# Mutating an antibody Fv against Tolypocladium cytochrome b5

The starting design was an antibody Fv modelled against cytochrome b5 from Tolypocladium, possibly a single domain of the protein.

Target sequence: MRATMSKKFSTADVAPHRDDANGYWLIIENDVYDISSFMSEHPGGDKVLKRFAGKNATKAFWKYHSESVLKRYGAKYKIGEVGEAAKL

Starting design: VH: QVQLVQSGGEVKKPGASVKVSCKASGYNITKHAMSWVRQAPGQGLEWMGWILPLYETVKYAQKVQGRVSMTIDTHTSTANMELRSLRSDDTAVYYCAKHDNDDDYGGDFHGMDVWGQGTTVTVSS VL: DVVMTQSPLSLPVTLGQPASISCRSSQSLLDDDGDDDLSWFQQRPGQSPRRLIYKASNRDSGVPDRFSGSGSGTDFTLKISRVEAEDVGVYYCMQDDDVPPTFGGGTKVEIK

Modelled complex:
């Protein structure tokens, strides 16, 4: 359960999150996920996640995964959705 | 060296099922996607589906959705494809084909770099 | 589904002469990494398909250097610089950028 309202992020907000210093984020559909803590646990390894970090990974995600993956893991890593970022 | 060795050809009646096996050697079957592709006599190649053991994902071509099952047996390093409710237009050579990965442990993949020898399935009354 | 259109469907060639096979996709095959997810396969008579080229232009190990792939986006070409007798067969392009992977209709290369 999130403590606050769902945040909105632009694609420009997501783009820098592709390394250890900034963390690893990706977009699936219209949702933004912080997968930094998942990098070492991903069955396909972290290299493929690094390739898509900071980007829209929707097409690649559905190429490799079923809906059950989002149902099992999505809520844990979701941090917001694509849109104009809310002021904090 | 990587090899895919398939089970022998089969003659089936309409309405029956067929199971084609594909034994992999020379690589870890759990690390790579495996496609099944068929070719009707005198025709081109038709993708039937793939199984991605690493991601526990199976995708089937719409034309065979509901009639096909694809599985991996990791202990025997064998991929299996079962096609049910056979029709005469399922007569074809069935191939398993391993996908190549961009890195050693999966992630992205491209092409079908190693193919089995093919299994002829003939469906006739 | 992404439609893959090959031309010509039949390609009679004189031994020692070049051959060129075209493949066009209904949408761009260029992925986010700048790679085109297009492969070329050769199927000799009575044999399984064999991959020749992956990612549009990368030749597989053991494939003779007379085979080359080129193109990007939606237009791709397989060239055989000097056709040999063993090159007889059907050639297929395939995309695996989008699900389902789809093949072109094939180009039959034969010696005239």
């Amino acid at each position: 359960m999130r403590a606050t309202m769902s945040k909105k992020f632009s694609t420009a907000d997501v783009a820098p999150h592709r390394d250890d210093a900034n963390g690893y984020w990706l977009i699936i559909e219209n949702d933004v996920y912080d997968i930094s803590s998942f990098m070492s646990e991903h069955p396909g390894g972290d290299k493929v996640l690094k390739r898509f970090a900071g980007k829209n990974a929707t097409k690649a995600f559905w190429k490799y995964h079923s809906e059950s993956v989002l149902k099992r893991y999505g809520a844990k890593y979701k941090i917001g959705e694509v849109g104009e970022a809310a002021k904090l | 060296q990587v090899q895919l060795v398939q089970s022998g050809g089969e003659v089936k009646k309409p309405g029956a099922s067929v199971k084609v096996s594909c034994k992999a050697s020379g690589y870890n079957i759990t690390k790579h996607a495996m496609s099944w592709v068929r070719q009707a006599p005198g025709q081109g190649l038709e993708w039937m589906g793939w199984i991605l053991p690493l991601y526990e994902t199976v995708k089937y071509a719409q034309k065979v959705q509901g009639r096909v099952s694809m599985t991996i047996d990791t202990h025997t390093s064998t991929a299996n494809m079962e096609l049910r409710s056979l029709r005469s237009d399922d007569t074809a050579v069935y191939y398993c084909a391993k996908h190549d990965n961009d890195d050693d442990y999966g992630g992205d993949f491209h092409g079908m770099d190693v193919w089995g020898q093919g299994t002829t399935v003939t469906v006739s009354s | 589904d992404v439609v893959m259109t090959q031309s010509p469907l039949s390609l009679p060639v004189t031994l020692g002469q070049p051959a060129s096979i075209s493949c066009r996709s209904s949408q761009s095959l260029l992925d986010d990494d700048g790679d085109d997810d297009l492969s070329w396969f050769q199927q000799r008579p009575g044999q399984s398909p064999r991959r020749l080229i992956y990612k549009a232009s990368n030749r597989d190990s053991g494939v003779p250097d007379r085979f080359s792939g080129s193109g990007s986006g939606t237009d791709f070409t397989l060239k055989i610089s000097r056709v040999e007798a063993e090159d007889v067969g059907v050639y297929y392009c395939m995309q695996d950028d989008d699900v389902p992977p789809t093949f072109g209709g094939g180009t039959k290369v034969e010696i005239k």

All structures and binding effects here came from computation, not experiment. Numbering is sequential along each chain. Antibody residues are marked VH or VL, and unmarked residues are the target's.

In CDR-H2, VH Leu52, Tyr55 and Thr57 gathered around the target's Tyr64, while VH Lys59 hydrogen-bonded to the backbone of Trp62 and His65. From CDR-H3, VH Phe109 leaned on Lys63 and Tyr64. VH Asp108 and VL Asp33 both formed salt bridges with Arg51, and VL Asp97 paired with the target's own Lys59.

Each variant was compared with the reference, the best design up to that point.

## VH lysine 59 to methionine and VL aspartate 33 to glutamine

This pair was predicted to make a far worse binder. It removed the amine that bonded to Trp62 and His65, along with a charge facing Arg51. No reliable pose emerged, so the new contacts were unknown, and neither mutation could be blamed alone.

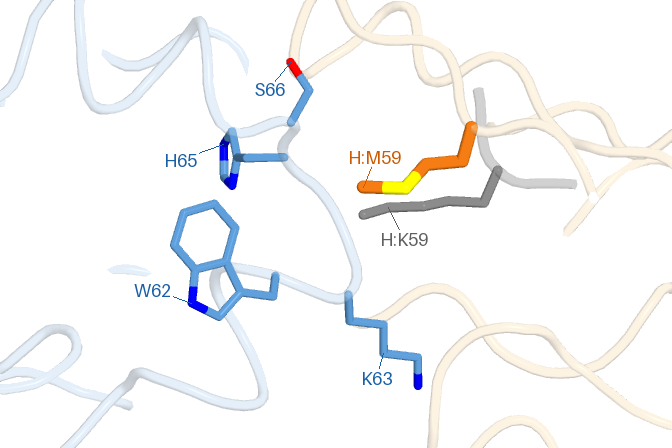
VH lysine 59 to methionine, with the old side chain gray, the new one orange, and target Trp62, Lys63, His65 and Ser66 blue. Throughout, dashed lines are the polar contacts of just the one model drawn; some don't hold up in repeat predictions, and the text doesn't count them.

## VH aspartate 108 to tyrosine

No effect on affinity was expected from this mutation. The aspartate had bonded to Arg51 and Tyr64, whereas the tyrosine lay against Val48, Arg51, Phe52 and Tyr64. Nonpolar contact may have offset the lost polar bonds. The starting design remained the reference.

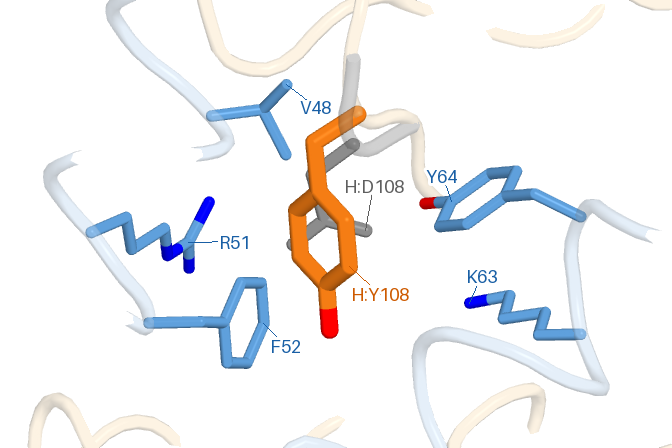
VH aspartate 108 to tyrosine, near target Val48, Arg51, Phe52 and Tyr64.

## VH leucine 54 to isoleucine and VH aspartate 104 to glutamate

Predicted binding improved, and both mutations were carried forward. VH Leu54 had touched Pro43 and Gly44, but the isoleucine reached only Pro43. Neither acid at VH 104 made a lasting contact, so the contacts did not explain the gain.

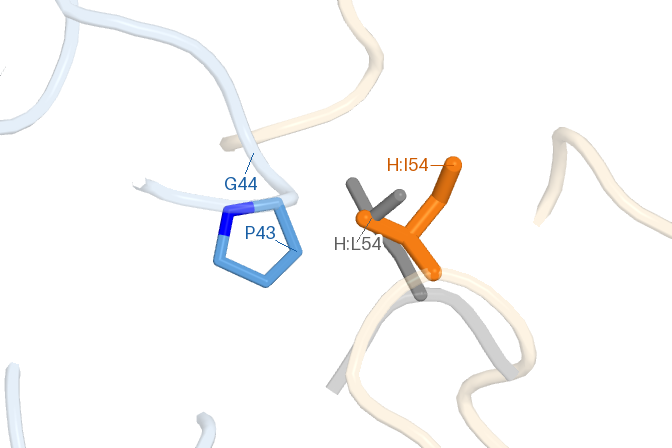
VH leucine 54 to isoleucine, beside target Pro43 and Gly44.

## VL aspartate 36 to asparagine

This was probably a neutral change for modelled binding, and it was not kept. Neither side chain engaged the target steadily, which may be why the charge mattered little.

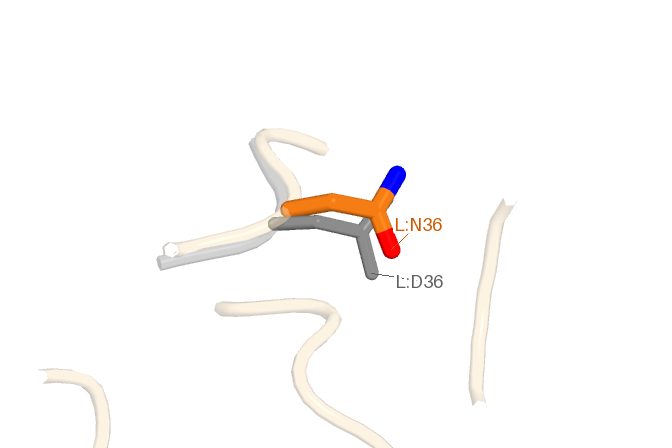
VL aspartate 36 to asparagine, with no target residue near enough to show.

## VH leucine 52 to isoleucine

The computed effect on affinity was beneficial, and this variant became the reference. Both isomers rested on Tyr64, but their neighbours shifted: VH Tyr55 took over the Pro43 contact from VH Ile54, and VH Thr57 settled against Tyr64. Isoleucine branches closer to the backbone, which may have adjusted how the loop fitted.

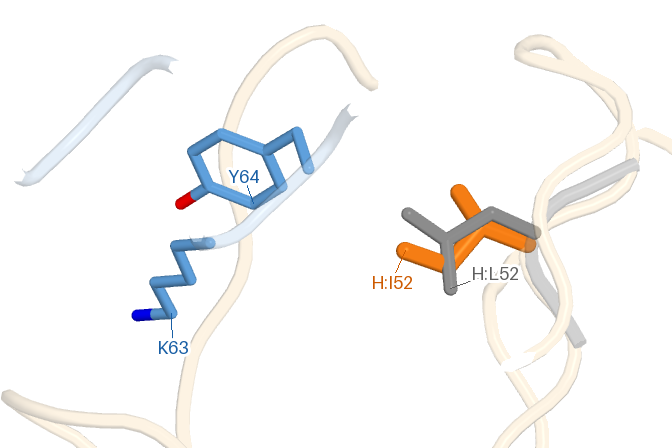
VH leucine 52 to isoleucine, beside target Lys63 and Tyr64.

## VL aspartate 33 to phenylalanine

Predicted binding deteriorated versus the reference. The ring lay against Arg51 and Phe52 but gave up the aspartate's salt bridge. VH Asp102 paired with Arg51 instead, and VH Tyr105 lost contact with Gly45. In these surroundings, the added packing apparently did not repay the rearrangement.

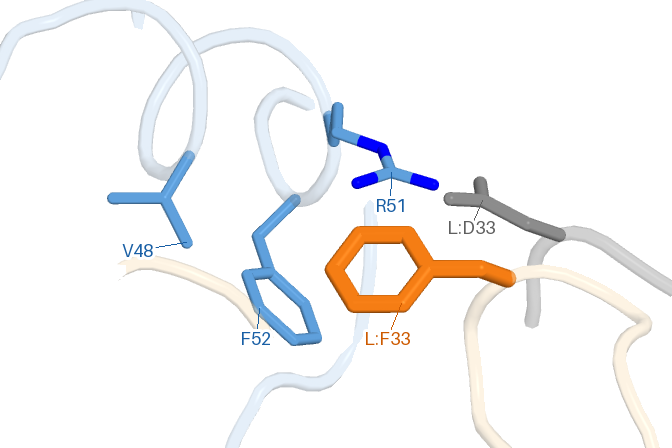
VL aspartate 33 to phenylalanine, near target Val48, Arg51 and Phe52.

## VL aspartate 31 to threonine and VL aspartate 33 to alanine

Together these were predicted to be neutral, and the reference stood. VL Thr31 lost the aspartate's faint contact with Arg51, and VL Ala33 touched that arginine without a salt bridge. The bridge thus seemed dispensable, although a new one between VL Asp37 and Lys63 may have compensated.

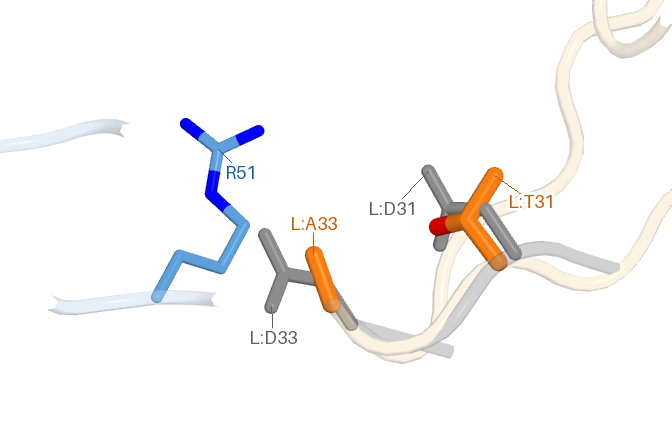
VL aspartate 31 to threonine and aspartate 33 to alanine, beside target Arg51.

## VH threonine 57 to valine and VL aspartate 33 to tryptophan

The expected effect on affinity was strongly detrimental. Valine, lacking a hydroxyl, lost the hydrogen bond to the Tyr64 backbone and rested on His65. The tryptophan covered Arg51 and Phe52 and bonded to the Arg51 backbone, but VL Lys55 came close to that like-charged arginine. Either the missing hydroxyl or repulsion could have contributed.

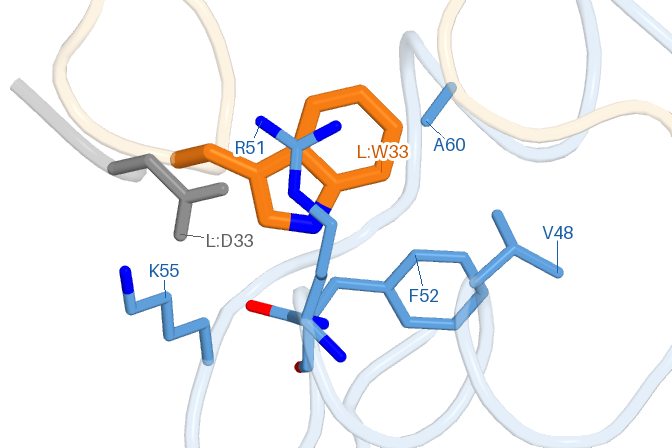
VL aspartate 33 to tryptophan, near target Val48, Arg51 and Phe52, with the old binder overlaid on the new pose.

## VH aspartate 102 to threonine, VH tyrosine 105 to threonine and VL valine 99 to histidine

Modelled binding held steady, and none was kept. VH Thr102 lost a marginal contact with Arg51, and VH Thr105 only grazed Gly44 where tyrosine had covered Gly45 and Lys47. VL His99 met Lys63 as valine had. Gains elsewhere, including VH Trp50 against Tyr64, may have balanced the losses.

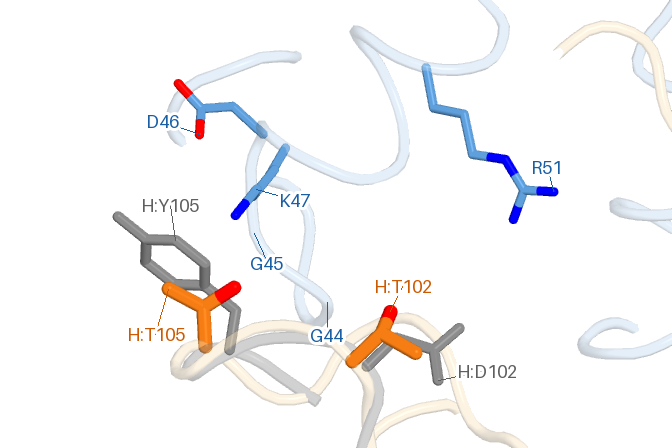
VH aspartate 102 to threonine and tyrosine 105 to threonine, near target Gly44, Gly45, Lys47 and Arg51.

## VH lysine 59 to tryptophan

The tryptophan variant was probably a worse binder, according to the prediction. It kept the hydrogen bond to the Trp62 backbone but lost the one to His65. Lysine's flexible amine can serve several carbonyls at once, a role the rigid indole likely could not fill.

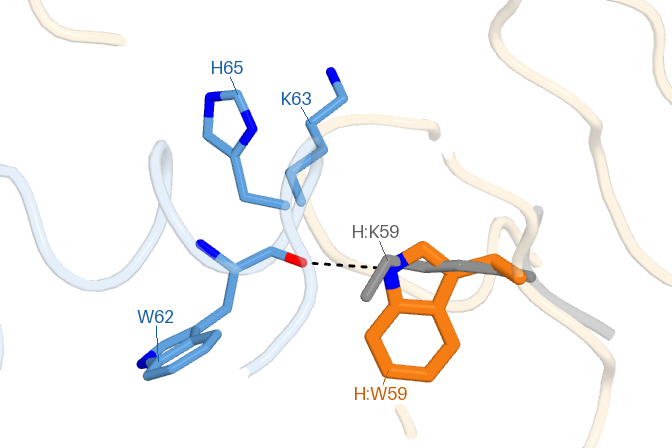
VH lysine 59 to tryptophan, beside target Trp62, Lys63 and His65.

## VH tyrosine 55 to phenylalanine, VH lysine 59 to arginine and VH glutamate 104 to phenylalanine

The computed effect on affinity was severely detrimental. VH Phe55 lost Pro43, VH Arg59 merely brushed Trp62 and His65, and VH Phe104 dropped a slight contact with Lys47. The backbone hydrogen bond between VH Gly107 and Gly44 also disappeared. Arginine preserved the charge without reproducing lysine's bonds, though its share of the damage was not isolated.

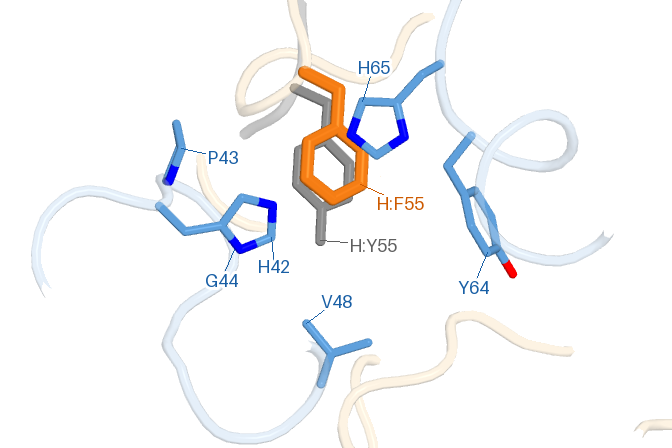
VH tyrosine 55 to phenylalanine, among target His42, Pro43, Gly44, Tyr64 and His65.

## VH phenylalanine 109 to tyrosine

With the added hydroxyl, predicted binding fell below the reference. The residue stayed against Tyr64 and gained a backbone hydrogen bond to it. Other contacts also formed, while VH Tyr105 left Gly45. These shifts gave no clear explanation, though the site may prefer a nonpolar ring.

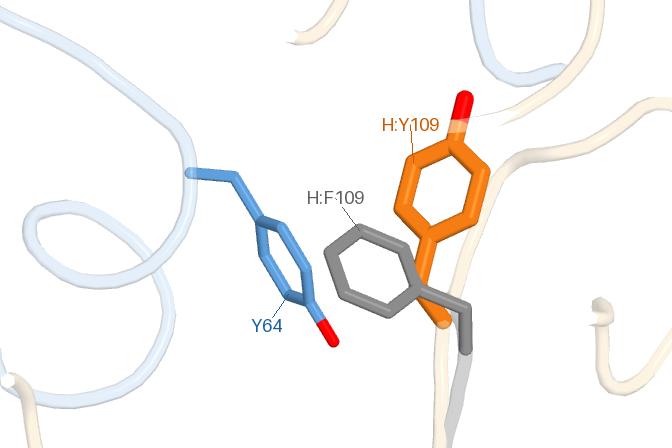
VH phenylalanine 109 to tyrosine, beside target Tyr64.

## VH threonine 57 to serine, VH aspartate 103 to phenylalanine and VH glycine 107 to serine

This combination was modelled as a far worse binder. VH Ser57 preserved the bond to the Tyr64 backbone. VH Phe103 lay against Gly44 and Tyr64 where aspartate had met Lys47, and VH Ser107 lost glycine's backbone bond to Gly44. A reshaped CDR-H3 was a plausible cause, since glycine permits conformations that other residues resist.

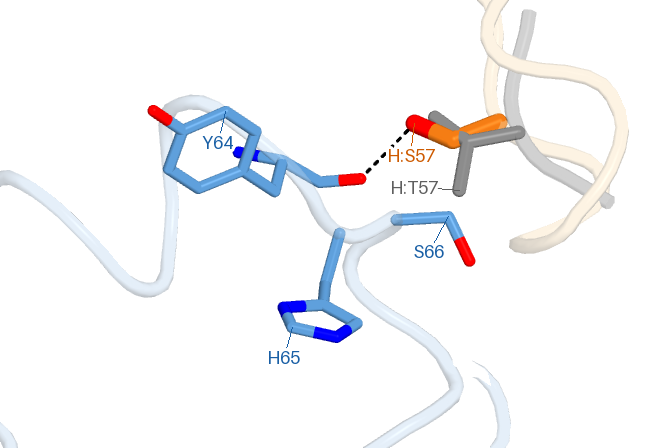
VH threonine 57 to serine, near target Tyr64, His65 and Ser66.

## VH threonine 57 to serine, VH aspartate 108 to isoleucine and VL aspartate 33 to phenylalanine

The predicted effect on affinity was beneficial, and all three mutations entered the reference. VH Ser57 bonded to the backbone of Ser66 as well as Tyr64. VH Ile108 kept contact with Tyr64 without the aspartate's hydrogen bond, and VL Phe33 spread across Val48, Arg51 and Phe52. Both salt bridges to Arg51 were gone, and VH Tyr105 now leaned on it.

VL Phe33 had been unfavorable alone, so its value seemed to depend on its company. Replacing both acids may have created a continuous nonpolar surface, but no single mutation could take the credit.

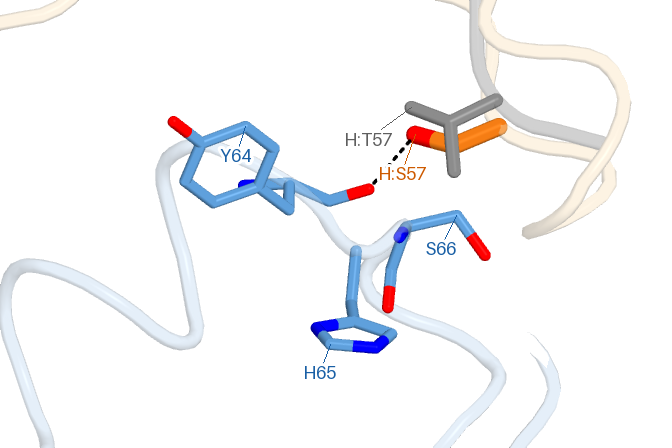
VH threonine 57 to serine, beside target Tyr64, His65 and Ser66.

## VH serine 57 to arginine

Computed binding weakened versus the new reference. Arginine lay along Tyr64, His65 and Ser66 without serine's hydrogen bonds, and VH Lys59 lost its hold on Trp62, Lys63 and His65. The long, positive side chain probably displaced the nearby lysine.

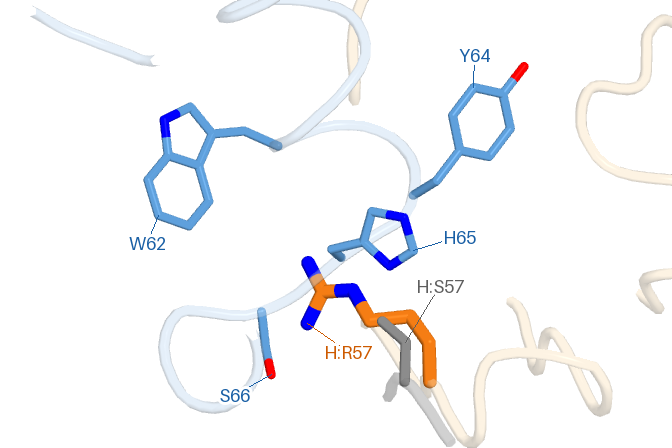
VH serine 57 to arginine, near target Trp62, Tyr64, His65 and Ser66.

## VL aspartate 32 to glutamate

Lengthening this acid was predicted to be neutral, and the mutation was not kept. Both residues touched Phe52 and bonded to Arg51 through their own backbone, which presumably made side-chain length unimportant.

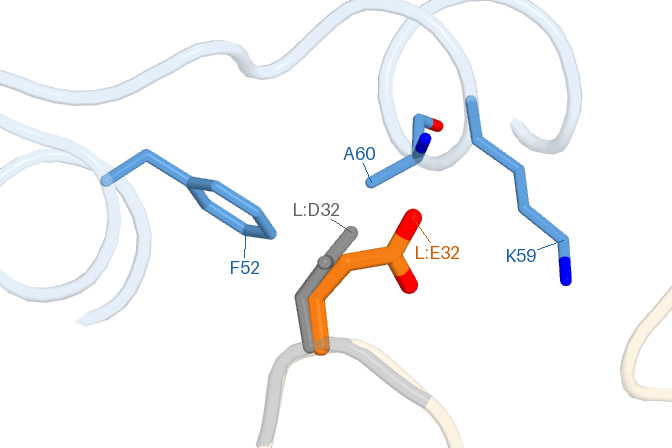
VL aspartate 32 to glutamate, near target Phe52, Lys59 and Ala60.

## The final design and what the target favored

The best design carried VH leucine 52 to isoleucine, leucine 54 to isoleucine, threonine 57 to serine, aspartate 104 to glutamate and aspartate 108 to isoleucine, plus VL aspartate 33 to phenylalanine. It was predicted to bind far better than the start, with a confidently modelled interface.

Final design: VH: QVQLVQSGGEVKKPGASVKVSCKASGYNITKHAMSWVRQAPGQGLEWMGWIIPIYESVKYAQKVQGRVSMTIDTHTSTANMELRSLRSDDTAVYYCAKHDNDDEYGGIFHGMDVWGQGTTVTVSS VL: DVVMTQSPLSLPVTLGQPASISCRSSQSLLDDFGDDDLSWFQQRPGQSPRRLIYKASNRDSGVPDRFSGSGSGTDFTLKISRVEAEDVGVYYCMQDDDVPPTFGGGTKVEIK

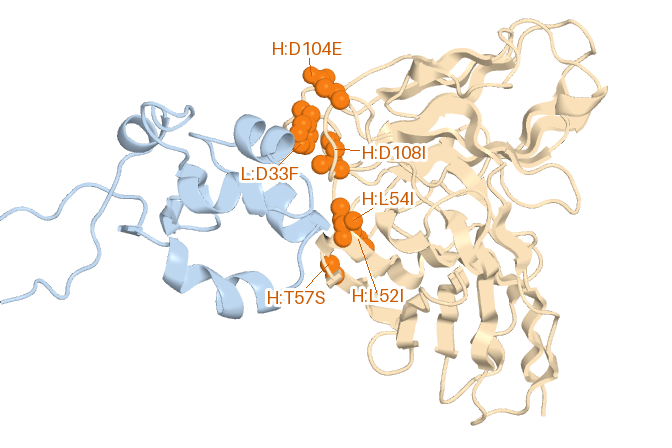
The whole final complex, with the target pale blue, the binder pale orange and the mutated side chains as orange spheres.

The predictions favored surrounding Tyr64 with nonpolar and aromatic side chains: VH Ile52, Tyr55, Ile108 and Phe109. The target backbone from Trp62 to Ser66 was best served by a small hydroxyl residue at VH 57 and lysine at VH 59. VH Trp50 and VL Val99 flanked Lys63, and VL Asp97 kept its salt bridge to target Lys59.

The patch of Val48, Arg51 and Phe52 did not demand salt bridges, but phenylalanine at VL 33 was favored only alongside VH Ile108 and Ser57. The predictions argued against arginine at VH 57, tryptophan at VH 59 and tyrosine at VH 109. Less certainly, because the evidence came from combined mutations, they also discouraged valine at VH 57, other replacements of VH Lys59 and the loss of VH Gly107.